# Mutating a helical minibinder against a phosphate-binding protein

The target is the substrate-binding protein of a phosphate ABC transporter from Pseudoalteromonas. The site is one of its helices and the adjoining loop, a surface that mixes basic, small and aromatic side chains.

Target sequence: MKAIIFTGLIGLSSSCWAVDVVVHPSNTAALDKNQIEQIFLGKLKTFNGAGKAVPVSQSDTSAASEEFYSKVIGRSASQLKAYWSKLLFTGKGQPPKKLANDQEVLDMVKGDASIIGYVTSGSADDSVRVIASF

The starting minibinder, 89 residues long: SRRRRRRLRRILRILRIMQRILRRNKKNPKELRELMRALRKLIENPDNDELIREFRREFVRFLDDIEGSKETDPEDVDLLIDGGIDALQ

Predicted starting complex, target first:
Amino acid sequence: MKAIIFTGLIGLSSSCWAVDVVVHPSNTAALDKNQIEQIFLGKLKTFNGAGKAVPVSQSDTSAASEEFYSKVIGRSASQLKAYWSKLLFTGKGQPPKKLANDQEVLDMVKGDASIIGYVTSGSADDSVRVIASF
Amino acid sequence: SRRRRRRLRRILRILRIMQRILRRNKKNPKELRELMRALRKLIENPDNDELIREFRREFVRFLDDIEGSKETDPEDVDLLIDGGIDALQ
């Protein structure tokens, strides 16, 4: 009896993803975690040669940002701020635009095929394509 | 000029705030000491181009150090980053 109940809980925990990376539905690119990280650090500017990739992020305090920074970038908000400040001072890049919440990310992604963003897992609908989950 | 004097007063206020934050940091690695040294010089002569360039170089090194470290108080780090950006613009 314990194994049946525990198996049921494990099955539900298969939705343990915290953050989904989203793109426009017409975007058929396949990206791994490292490529997504490189896009969000400004080191990769295309979907593997399949068009311009323009990252958007959220407020540093949003749940999606906290999970994305931890699971995808592997840096704290302060470490990322230092990274972008250095690139800004040396003329080598600008940080992604920060949007207010999941819905603003979804709205921007569905309206522009160049945009890549992230949202809380389960927030995406059919108007966007989930390219990766973390 | 009035515009230049306003800019210099703003920069000095920012630099003095940064100096206060750096002084209270009890872990004082070499990078923070060099930033403090450059900051002191610039406070004394805030429109000296060479001192501005020296402070800029030390501030970039400080940013590099923060990228790889978690030893500094996150609130103080954010204030120092914001202060340096504002002072150099």

All structures and binding outcomes here come from computation, and none has been measured. In the starting model, binder helices 3 and 4 lie against the target between its R75 and F89. Each step makes one mutation in the running best.

## Step 1: L51A

L51A makes a far poorer predicted binder than the starting design. Binder L51, in helix 3, has no stable contact with the target, so the interface does not explain why the variant cannot be placed reliably. The leucine may support the binder's own fold.

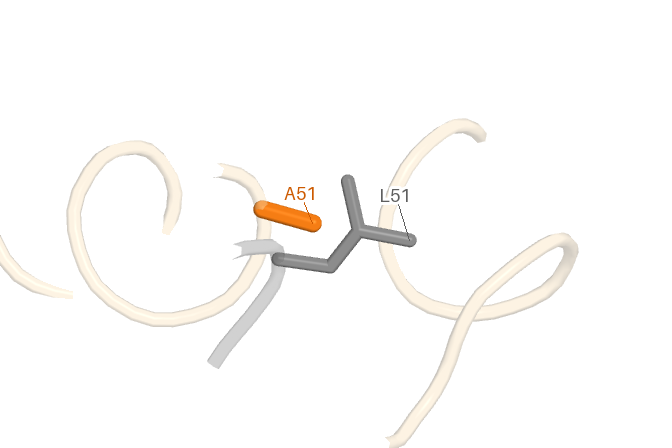
Close-up of L51A, with the old side chain gray and the new one orange; target residues, blue in the close-ups, are too distant to appear here. Each close-up shows one of several predicted models, with close polar atoms joined by dashes; the discussion ignores those that don't recur across predictions.

## Step 2: I66V

Computed binding goes down with I66V. The isoleucine reaches from helix 3 to target A82, whose small side chain leaves room for a hydrophobic partner. Valine is one carbon shorter and may not fill that space, although its modelled position is too uncertain to show this.

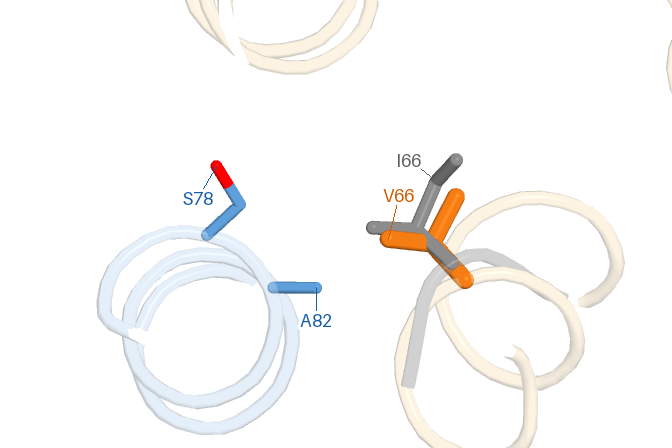
I66V beside target S78 and A82.

## Step 3: I85V

I85V scores far below the starting design. On helix 4, binder I85 rests against target S85 and F89; with valine, no dependable arrangement of the complex emerges. So large a cost for one carbon suggests that close packing matters here.

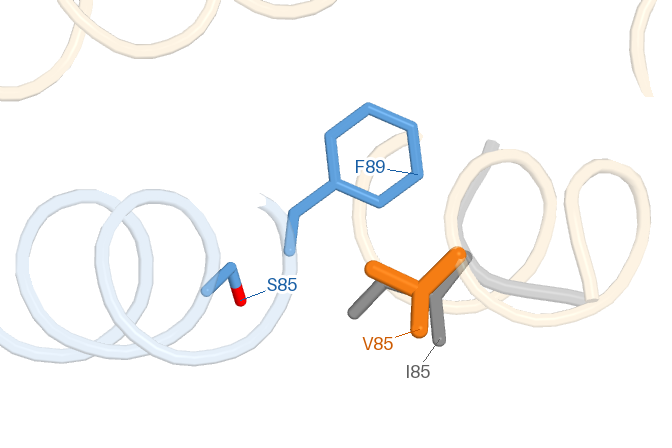
I85V with target S85 and F89.

## Step 4: R56V

With R56V, computed binding drops sharply. Binder R56, in helix 3, both lies against target F89 and hydrogen-bonds to its backbone. The variant's contacts are uncertain, but a valine side chain has neither the reach nor a hydrogen-bond donor, and it is less suited to a helix.

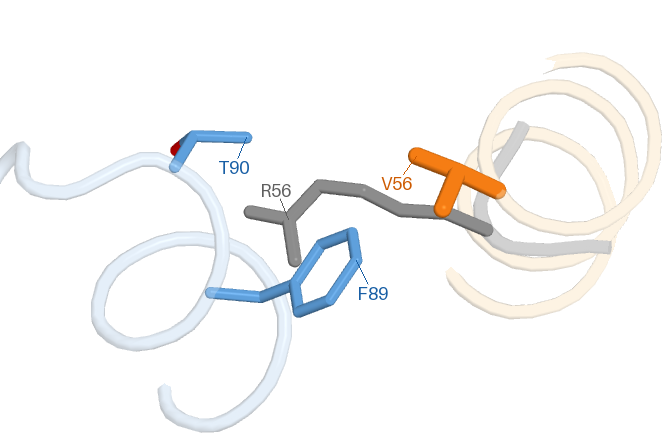
R56V near target F89 and T90.

## Step 5: D64Q

D64Q is a poorer predicted binder than the start. The aspartate on helix 3 forms a salt bridge with target K86, while the glutamine variant has no well-defined placement. Losing a negative charge beside that lysine is a plausible cause.

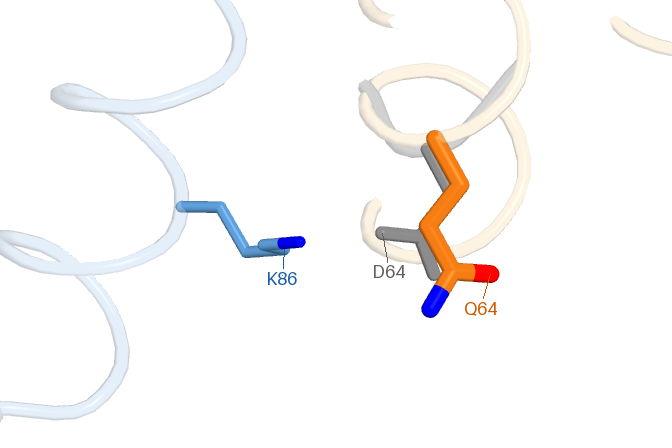
D64Q and target K86.

## Step 6: D82Y

D82Y sends computed binding far down. Binder D82, on helix 4, makes a salt bridge with target K81. Tyrosine removes the charge and adds a bulky ring, and with the resulting complex poorly defined, I cannot separate those effects.

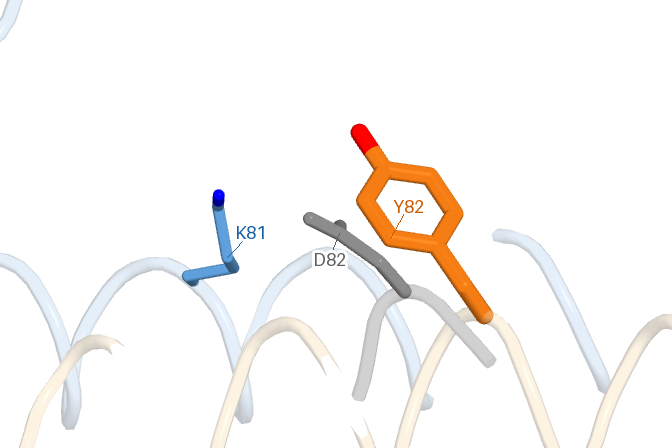
D82Y next to target K81.

## Step 7: L63R

L63R scores far below the running best. Binder L63 sits on helix 3 at the centre of the interface, touching target A82, S85, K86 and F89. The variant finds no convincing fit, probably because arginine brings a long, positively charged side chain into a packed spot beside a lysine.

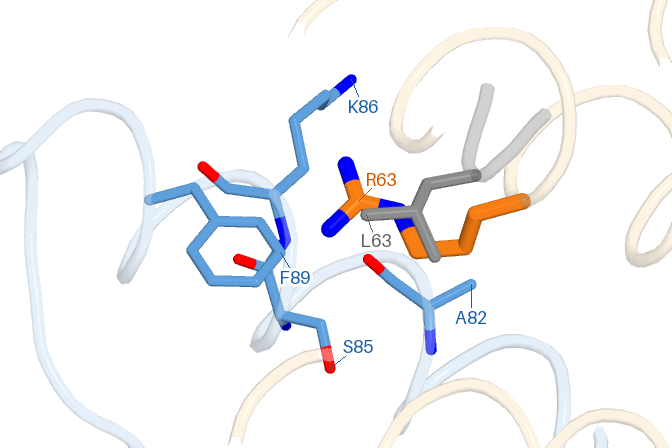
L63R laid onto the earlier design's pose, with target A82, S85, K86 and F89.

## Step 8: G68Y

Computed binding falls with G68Y. This helix 3 glycine only grazes target Q79, and the tyrosine's contacts cannot be assigned. There may be too little room for a ring, or the backbone may need glycine's flexibility as the helix ends. The starting design is still the running best.

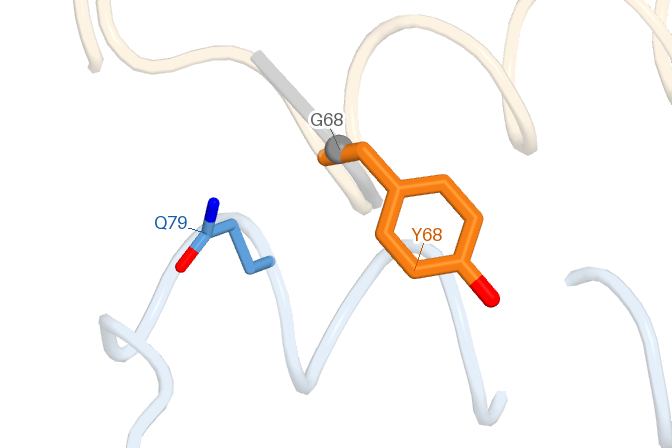
G68Y near target Q79.

## Step 9: L88F

L88F is a better predicted binder and becomes the running best. At binder position 88, in helix 4, both leucine and phenylalanine lie against target F89, but the ring presumably offers a broader, aromatic surface.

Contacts also appear elsewhere: binder V60 meets target F89, binder D78 meets target K81, and binder Q89 hydrogen-bonds to the backbone of target L88. Part of the gain may therefore come from the whole interface settling differently.

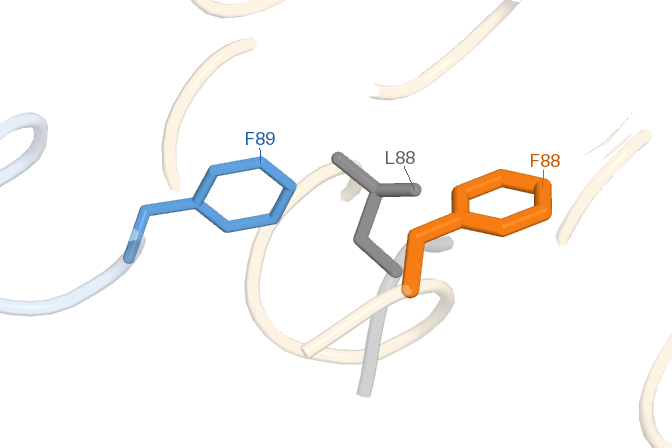
L88F with target F89.

## Step 10: S69Y

S69Y scores far below the L88F design. Binder S69, in the loop after helix 3, makes a backbone hydrogen bond to target Q79. Tyrosine could in principle keep that bond, yet the variant cannot be positioned with confidence. Its bulk may push the loop out of shape.

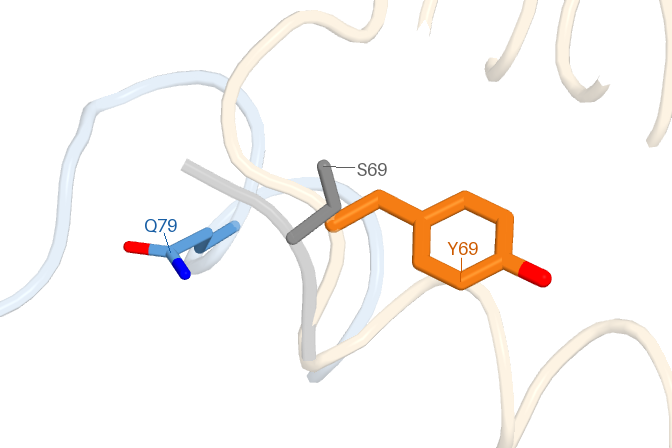
S69Y beside target Q79.

## Step 11: E67M

E67M gives a much poorer predicted binder. From helix 3, binder E67 forms salt bridges with target R75 and K86, makes a backbone hydrogen bond to target Q79 and leans on target Y83. Methionine has a similar length but no charge, so the loss of ion pairing is the likely reason that no clear binding mode remains.

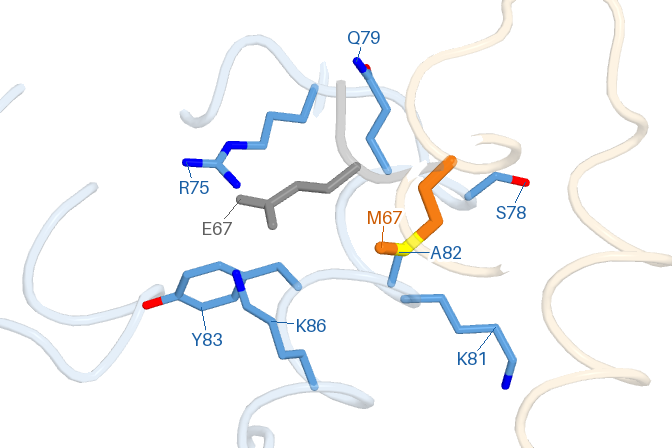
E67M superimposed on the earlier design's pose, among target residues including R75, Q79, Y83 and K86.

## Step 12: L63F

Computed binding goes down steeply with L63F. In the running best, binder L63 fits against target A82, S85 and K86. Phenylalanine keeps the position hydrophobic, yet the complex becomes uncertain. Taken with L63R, this suggests a space that suits leucine's shape and tolerates larger side chains poorly.

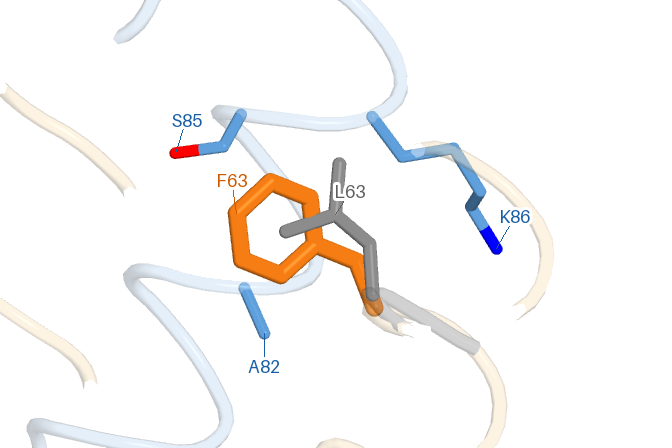
L63F with target A82, S85 and K86.

## Step 13: I66H

I66H scores far below the running best. It replaces the aliphatic contact on target A82 with a flat, more polar ring, and leaves no trustworthy geometry to inspect. As with valine, a poorer fit over the alanine's methyl group seems likely.

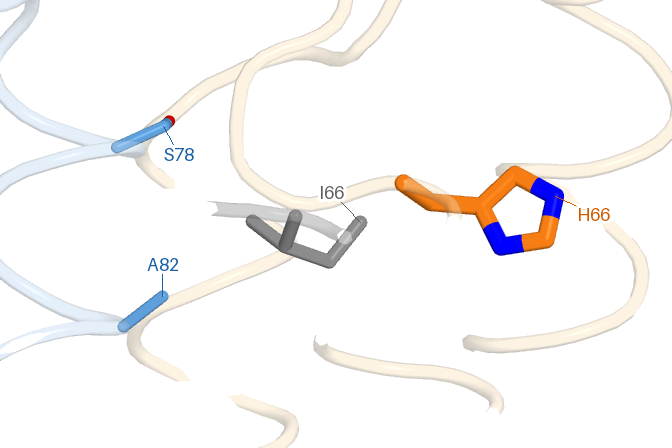
I66H laid onto the earlier design's pose, near target S78 and A82.

## Step 14: D64E

Computed binding goes up with D64E, which joins L88F in the running best. Aspartate forms a salt bridge with target K86, whereas the longer glutamate is modelled simply lying against that lysine.

Length alone is an unlikely explanation, since the similarly sized glutamine lowers computed binding, albeit in the starting design. My reading is that glutamate adds packing while keeping a favorable charge near a basic surface, even without a direct ion pair.

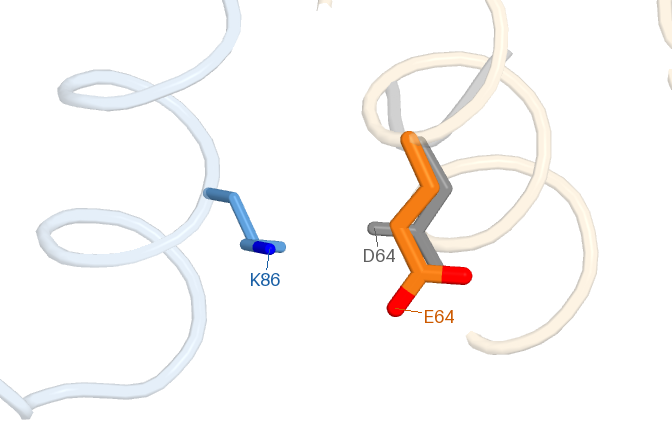
D64E alongside target K86.

## Step 15: I66T

I66T is a far poorer predicted binder than the L88F/D64E design. Threonine branches like isoleucine, but it is shorter and brings a hydroxyl to the nonpolar contact with target A82. Its placement is unresolved, though the valine, histidine and threonine results together suggest that both isoleucine's size and its hydrophobicity count.

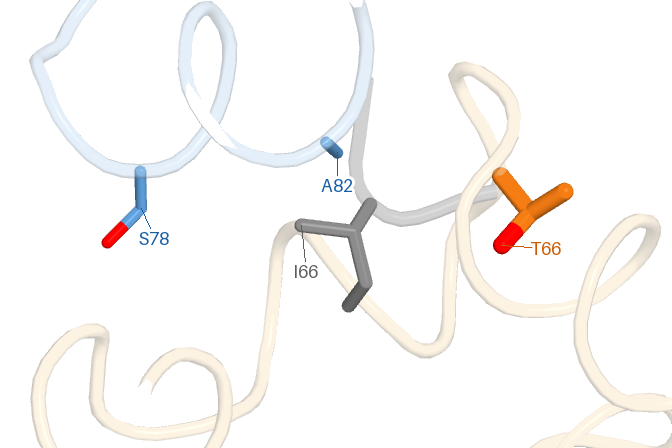
I66T overlaid on the earlier design's pose, with target S78 and A82.

## Step 16: R56D

R56D lowers computed binding greatly. In the running best, binder R56 still lies against target F89, though without the original hydrogen bond. Aspartate, like valine, yields no reliable complex. Both are short, which points to arginine's reach toward the ring as the useful property.

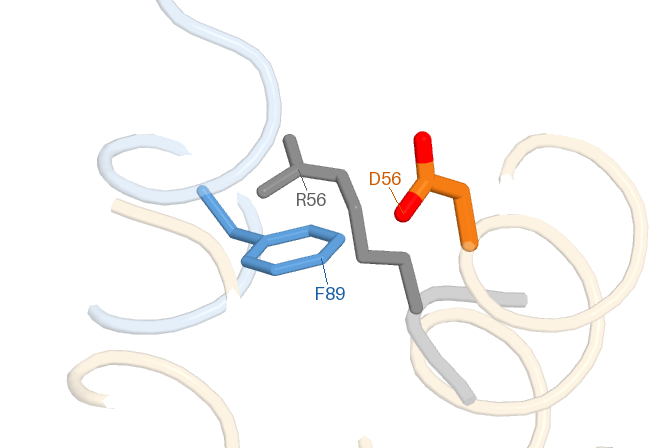
R56D near target F89.

## Step 17: D73V

D73V scores above the running best and is carried forward. Binder D73, in the loop between helices 3 and 4, makes no persistent target contact, and valine only brushes target S78. Meanwhile, binder D78 loses its hydrogen bond to target S78, and binder I81 loses contact with target A82.

These contacts do not account for the gain. A change in the loop's preferred shape is one possibility.

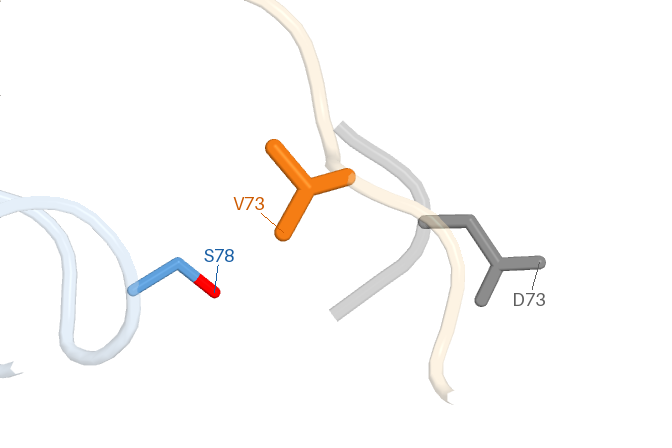
D73V with target S78.

## Step 18: L63R

L63R, now made in L88F/D64E/D73V, again gives a far poorer predicted binder. Here the leucine rests on target S85 and K86, and arginine once more leaves the complex ill defined. The same result in two backgrounds suggests a local problem of size or charge.

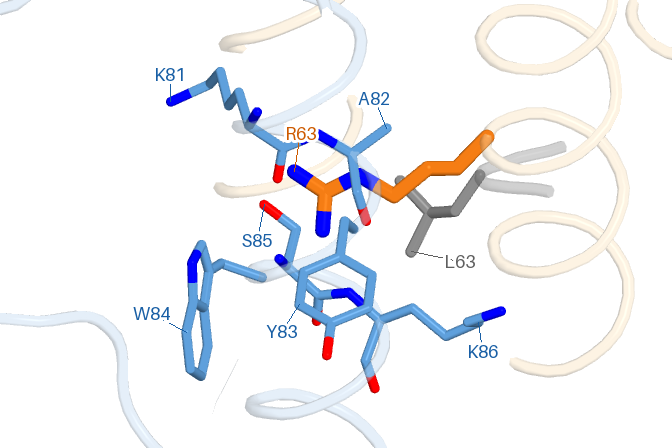
L63R laid onto the earlier design's pose, with target residues K81 through K86.

## What this target wants from a binder

The best design overall is L88F/D64E/D73V. It is a far better predicted binder than the start, and its interface is modelled with confidence.

Final sequence: SRRRRRRLRRILRILRIMQRILRRNKKNPKELRELMRALRKLIENPDNDELIREFRREFVRFLEDIEGSKETVPEDVDLLIDGGIDAFQ

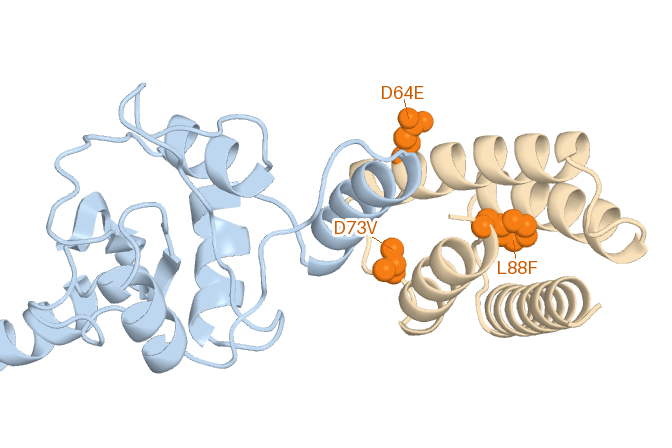
The whole final complex, with the target pale blue, the binder pale orange and the side chains of L88F/D64E/D73V as orange spheres.

The predictions favor surrounding target F89 with long or hydrophobic side chains. Binder R56, F59, V60, F88 and Q89 all touch it, with phenylalanine preferred over leucine at 88 and arginine over shorter residues at 56. Along the middle of the site, they favor closely fitted aliphatic residues: binder I66 on target A82, binder L63 on target S85 and K86, and binder I85 on target S85.

They also favor acidic partners for the target's basic residues. Binder E67 pairs with target R75 and K86, binder D82 pairs with target K81, and binder E64 lies against target K86. In the binder's loop, valine is preferred to aspartate at 73, for reasons that remain unclear.

On this computed evidence, the binder changes to avoid are removing the charge at 64, 67 or 82, shortening 56, 66 or 85, making 66 polar, and putting arginine or phenylalanine at 63. Tyrosine is disfavored at binder G68 and S69, and binder L51 is worth keeping even though it has no stable contact with the target.